# Tuning a minibinder against YtxJ

The target was the bacillithiol system redox-active protein YtxJ, from Cytophagales.

Target sequence: MFKNLFGSGSEKKSTKSIPWETLQTAAQFGELISSSQKQPVLIFKHSTRCAVSVSVLARLEQSWEAEEMKGIKPYFLDLIRFREVSDLVAEKLKILHESPQVILVLNGEAFYEDSHYGILYEEIKAALANA

Starting binder: QRRSRRRRSRGGGRTREERIRDRYYNYIRLAPALRVDYEKGELSDEDKRNLTVAKNFLKEYFPDDPNYQKLKEFYDKVFGQ

Predicted structure:
Amino acid sequence: MFKNLFGSGSEKKSTKSIPWETLQTAAQFGELISSSQKQPVLIFKHSTRCAVSVSVLARLEQSWEAEEMKGIKPYFLDLIRFREVSDLVAEKLKILHESPQVILVLNGEAFYEDSHYGILYEEIKAALANA
Amino acid sequence: QRRSRRRRSRGGGRTREERIRDRYYNYIRLAPALRVDYEKGELSDEDKRNLTVAKNFLKEYFPDDPNYQKLKEFYDKVFGQ
């Protein structure tokens, strides 16, 4: 029963963790597109080597309100490690690649995107309200 | 002092022109951060991609803007003009 509890856990100290799904394969992108038929999907493209991306992600996670976003499926894309998937996202959604970048998807189509310092929780929330 | 941002009382119903203006300021704000990284020898390949996107956007929508000219000069320096 108690075996390797630390193996399950990033530290449980983060009370504002975004419940990220990972986006690392073309198959997972297919699942994302299917899920977007039922609920809005958020893609966050992150560059681990970019101070702007690190800062913007931290701000988004600090601002995130889980109750407000229960109907949203958030996906995290490490674009340095999974460049082919990042290119697939840009191609299929017809969104020019930037990093960091947020993309909102519904019914297989992007309906909002922003990048860099334009990535703000309140703008994402507003875009969802208008979808 | 941003003349484009009054307020967003209605949650994101921005016109195309407002979106272009917001993107302009986003890129103008990004450029100094990239310049600092360039001067440190720390401009990554992704940073260079971001610089290219910003430069092309300003070329298309703001070709006579002094900030486009400054961004283009920086772009040329980075890519060996």

All structures and binding outcomes here were predicted by computation, and none was measured.

## The first helix and the target's acidic patch

The first mutant, R23K/R29Q, changed the binder's first helix. Arg23 had formed salt bridges with the target's Glu98 and Glu113, while Arg29 had rested on target Tyr117, close to the like charge of target Arg59. The pair came out ahead in the prediction and became the baseline.

Lys23 kept the salt bridges and added a hydrogen bond to target Ser115, and Gln29 still lay against Tyr117. Binder Asn26 gained a hydrogen bond to Ser115 but lost its bond to the Tyr117 backbone. Removing a repulsion while preserving the attractions plausibly helped, though neither edit can take the credit alone.

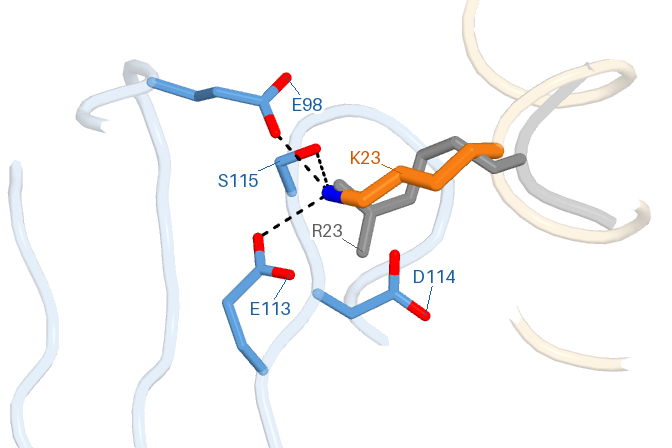
R23K beside target Glu98, Glu113, Asp114 and Ser115, with the old side chain gray, the new one orange and target residues blue. These views use one predicted model apiece and draw its polar contacts as dashes; the text goes by what most predictions agree on, which may be fewer bonds.

## The binder's loop and the central contacts

G13H/N50G altered a loop and the second helix. Binder Gly13 had only grazed target Asn130, whereas binder Asn50 had hydrogen-bonded to target Ser99, including its backbone, and leaned on His116. Predicted binding fell sharply, and no reliable bound arrangement emerged. Glycine lacks asparagine's amide and tends to loosen helices, but the new histidine could also have been responsible.

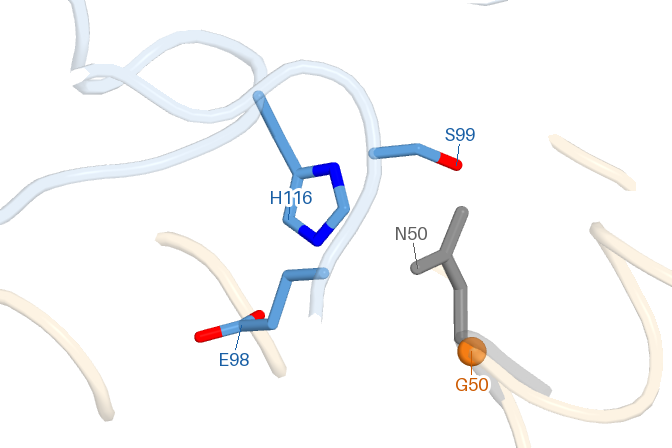
N50G, overlaid on the earlier design's pose, with target Glu98, Ser99 and His116.

R14H replaced a loop arginine that had packed against target Tyr112, hydrogen-bonded to the Glu113 backbone and formed a salt bridge with Asp114. This mutant came out far behind in the prediction, with its placement on the target uncertain. Histidine is shorter and mostly neutral, so it probably could not supply arginine's reach or charge.

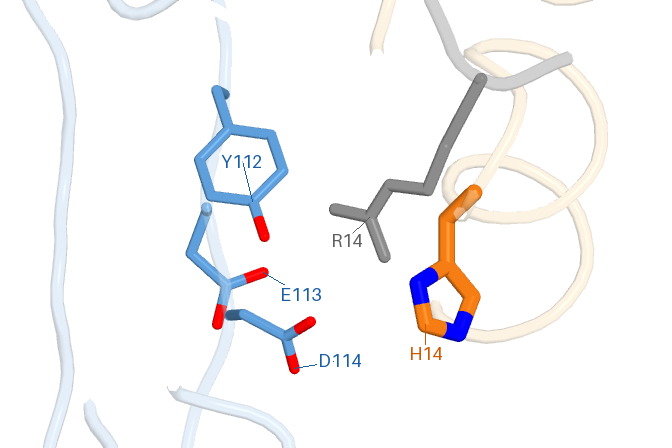
R14H near target Tyr112, Glu113 and Asp114.

R14E/L30M changed the same arginine along with first-helix Leu30, which had nestled against the target's Val52 and His116. The combination was predicted to diminish binding greatly and gave no dependable complex. An acid facing Asp114 was the likely liability, although methionine's effect could not be separated from it.

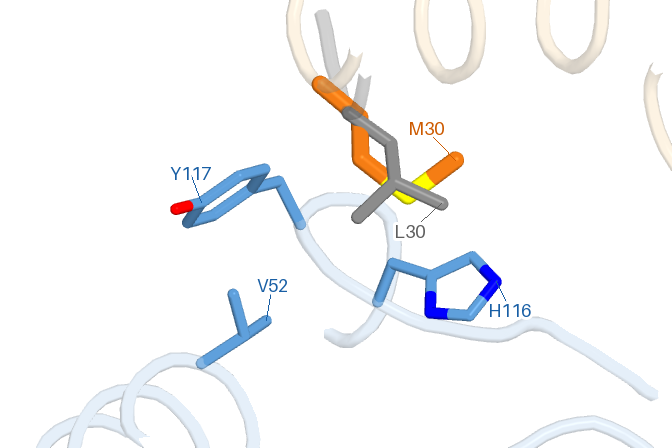
L30M, overlaid on the earlier design's pose, with target Val52, His116 and Tyr117.

## Around target Cys50 and Ala51

D47E lengthened an acid on the binder's second helix, where Asp47 had just brushed target Cys50. The edit was predicted to boost binding and joined the baseline. Glu47 packed against Cys50, suggesting that an extra methylene closed a gap while keeping the negative charge.

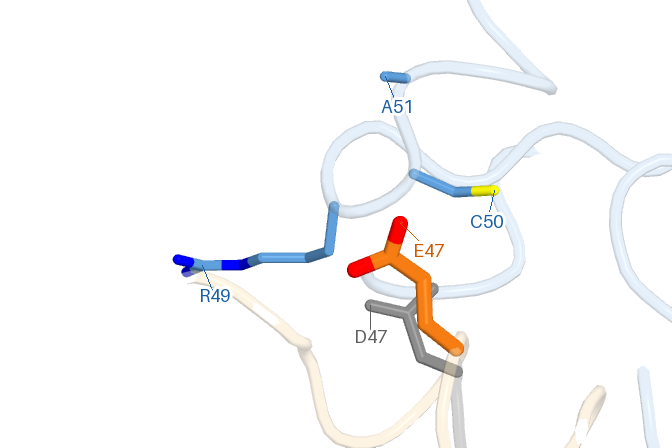
D47E beside target Arg49, Cys50 and Ala51.

D37Q swapped a first-helix aspartate that had made only glancing contact with target Ala51. It came out ahead in the prediction and was carried forward too. Gln37 settled against Ala51, binder Glu47 gained a hydrogen bond to that residue's backbone, and binder Glu46 now packed on target Ser99. A longer, neutral side chain may have suited the small, nonpolar alanine better and helped its neighbours seat.

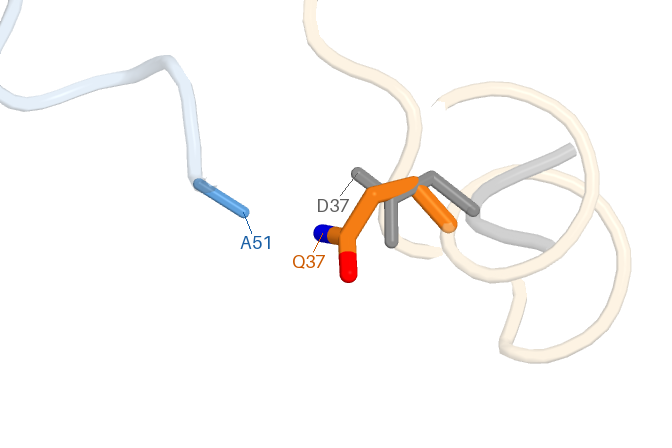
D37Q next to target Ala51.

## Facing target Glu98, Ser99 and His116

V53F put an aromatic ring on the second helix, where binder Val53 had sat against target Glu98. The prediction placed it far behind the baseline. Despite its size, Phe53 only skimmed His97 and Glu98 on the target, so the ring apparently could not reproduce valine's compact fit.

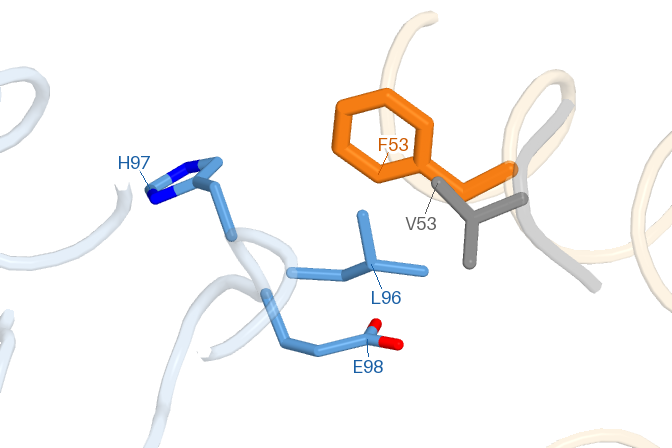
V53F with target Leu96, His97 and Glu98.

Y27V removed a first-helix tyrosine that had hydrogen-bonded to target Glu98 and packed against both Glu98 and His116. Modelled binding dropped steeply. Val27 made no lasting contact with the target. The binder also lost Arg14's packing on Tyr112 and Lys23's salt bridge to Glu113, which suggests that the tyrosine's ring and hydroxyl had steadied a wider stretch of the interface.

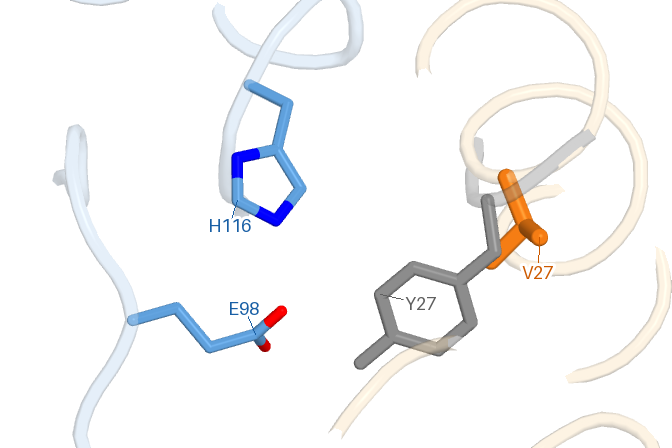
Y27V facing target Glu98 and His116.

N50F replaced the binder asparagine that, in this baseline, hydrogen-bonded to the backbone of target Ser99 and rested on His116. It was predicted to diminish binding severely, leaving no trustworthy pose. Phenylalanine cannot make that hydrogen bond, and its bulk may have crowded a spot suited to a small amide.

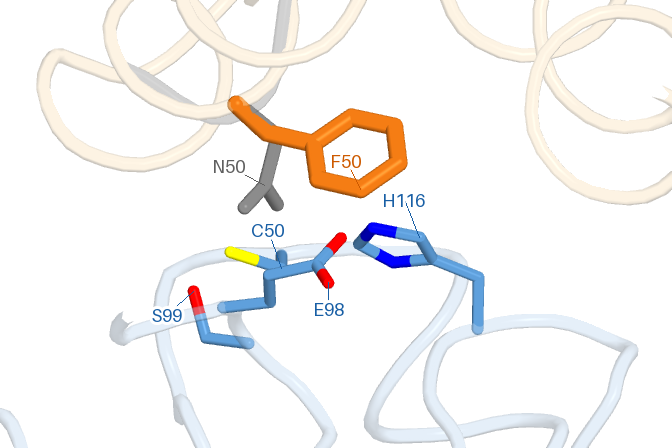
N50F, overlaid on the earlier design's pose, with target Cys50, Glu98, Ser99 and His116.

Y27K exchanged the binder tyrosine lying against target Glu98 and His116 for a positively charged residue. The mutant finished well behind in the prediction, without a well-defined complex. Lysine could in principle pair with Glu98, but a flexible chain seemed a poor substitute for a flat ring that both packed and presented a hydroxyl.

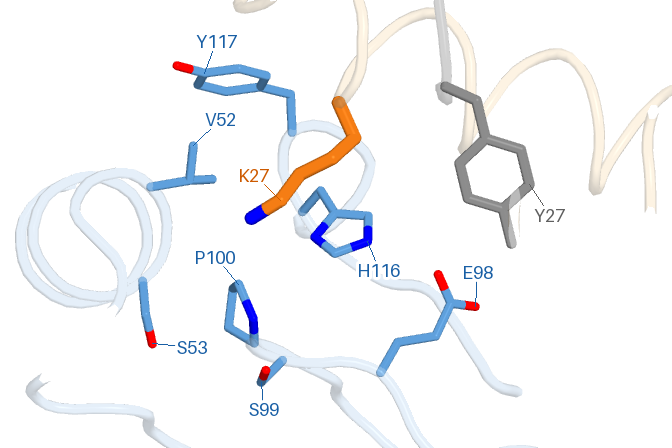
Y27K, overlaid on the earlier design's pose, with target residues including Glu98, Ser99 and His116.

## The acids on the second helix

E47Q neutralized binder Glu47, which had packed on target Cys50 and hydrogen-bonded to the Ala51 backbone. Expected binding declined dramatically, and the binder's position became uncertain. Glutamine has nearly the same shape, so length alone did not appear to be enough. A carboxylate may accept the backbone hydrogen bond better, though the contacts did not fully explain so large a loss.

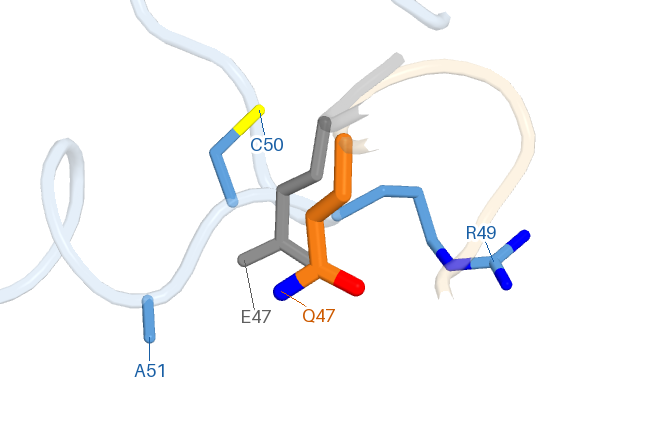
E47Q, overlaid on the earlier design's pose, with target Arg49, Cys50 and Ala51.

E46Y changed the neighbouring acid. Binder Glu46 had formed a salt bridge with target Arg83, hydrogen-bonded to His97 and Ser99, and packed against Cys50, Leu79 and Ser99. Tyrosine was predicted to diminish binding heavily and yielded no credible docking. A large, neutral ring would forfeit the salt bridge and probably fit this polar network badly.

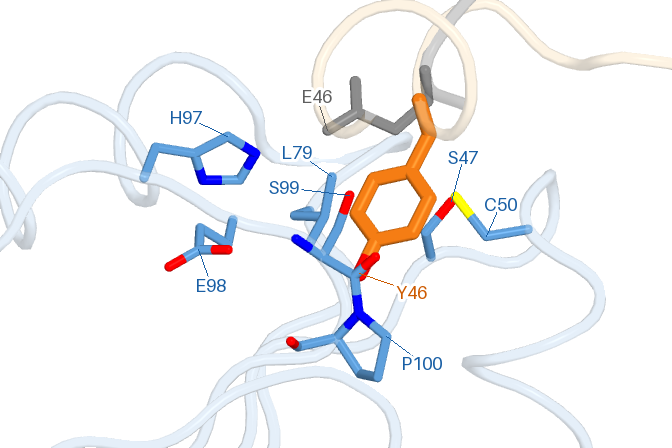
E46Y, overlaid on the earlier design's pose, with target residues including Cys50, Leu79, His97 and Ser99.

## Across both helices and the loop

Y27S/N50Y changed both Tyr27, the binder's partner for target Glu98, and Asn50, its link to the Ser99 backbone. Each had also touched target His116. The pair came out far behind in the prediction, with no convincing bound structure. Serine likely fell short of Glu98, while tyrosine may have been too bulky at position 50. Either edit could have caused the loss.

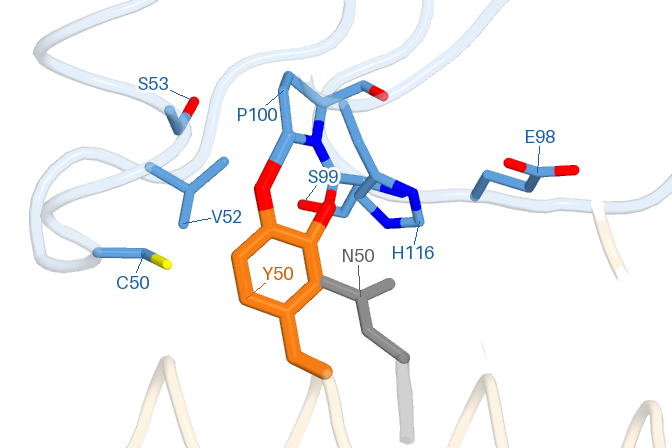
N50Y amid target residues including Glu98, Ser99 and His116.

R14H was then tried on the updated baseline, where binder Arg14 still engaged target Tyr112, Glu113 and Asp114. It came out behind in the prediction, though by less than before. His14 held no persistent contact, and binder Glu46 lost its packing on Ser99. The edits adopted in between may have cushioned the loss, but the site still seemed to favor a long, positive side chain.

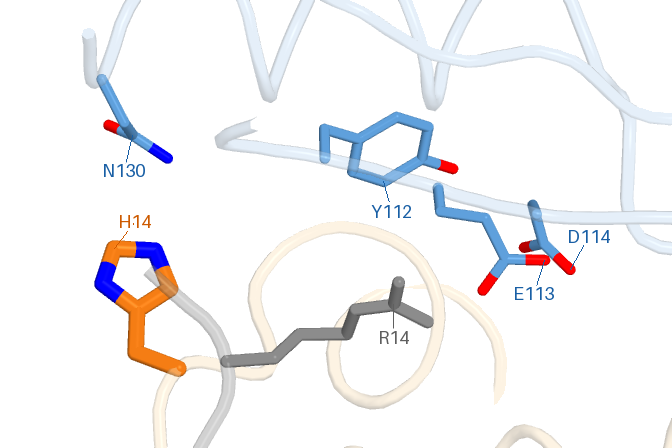
R14H on the updated baseline, with target Tyr112, Glu113, Asp114 and Asn130.

V53A trimmed the binder valine resting on target Glu98. This was predicted to diminish binding by a wide margin, and no pose could be trusted. Since phenylalanine had also fared badly, the position appeared to need an intermediate size, with alanine too small to maintain the packing.

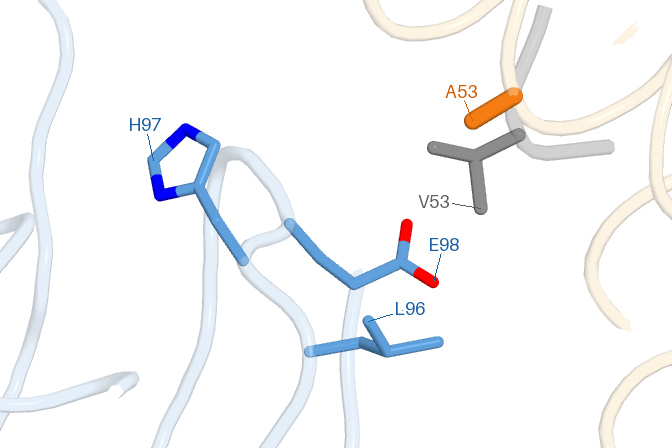
V53A with target Leu96, His97 and Glu98.

E47D restored the original aspartate in place of the binder glutamate touching target Cys50 and Ala51. The reversal came out behind in the prediction. Asp47 only grazed the target's Arg49 and Cys50. Elsewhere, the binder lost Asn26's hydrogen bond to Asp114, Ala33's packing on Tyr117 and Glu46's packing on Ser99. Together with E47Q, this suggested that both reach and charge mattered.

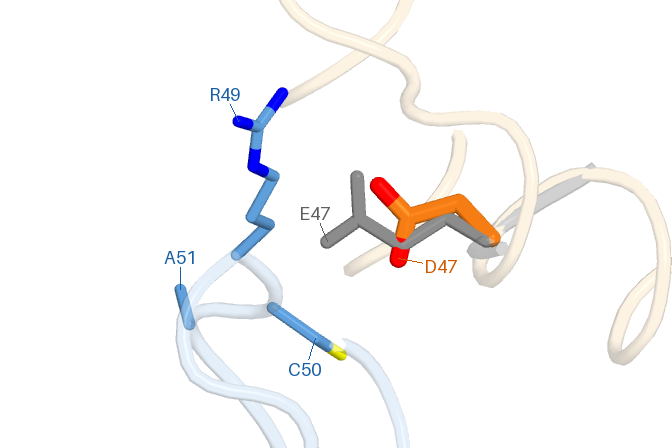
E47D beside target Arg49, Cys50 and Ala51.

## The whole interface

The best design carried R23K/R29Q/D37Q/D47E. It came out far ahead of the starting binder in the prediction, with a confidently modelled interface.

Final binder: QRRSRRRRSRGGGRTREERIRDKYYNYIQLAPALRVQYEKGELSDEEKRNLTVAKNFLKEYFPDDPNYQKLKEFYDKVFGQ

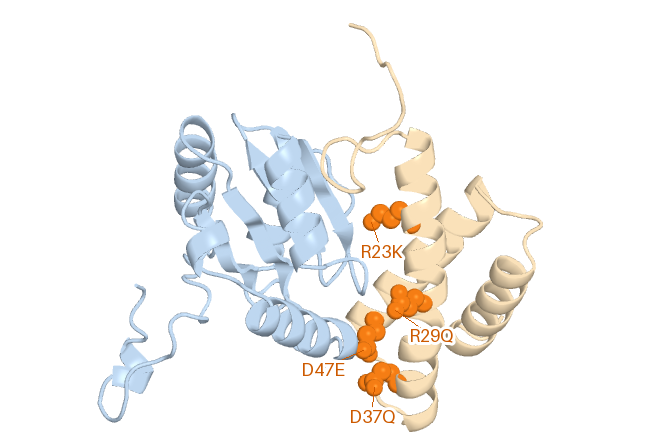
The final complex, with the target pale blue, the binder pale orange and side chains that differ from the start shown as orange spheres.

The predictions favored positive binder residues facing the target's acids: Arg14 at Asp114 and Lys23 at Glu98 and Glu113. On the second helix they favored glutamates, with Glu46 bridging to target Arg83 and Glu47 reaching target Cys50 and Ala51. At the centre, around target Glu98, Ser99 and His116, they preferred a hydroxyl-bearing ring at binder position 27, a small amide at 50 and a compact, branched side chain at 53. Neutral glutamine suited position 37 and accompanied a predicted gain at 29, where it was never tested alone.

The changes to avoid, by these predictions, were losing Arg14's reach and charge, shortening or neutralizing Glu47, stripping the ring from position 27, shrinking Val53, and placing aromatic bulk at binder positions 46, 50 or 53.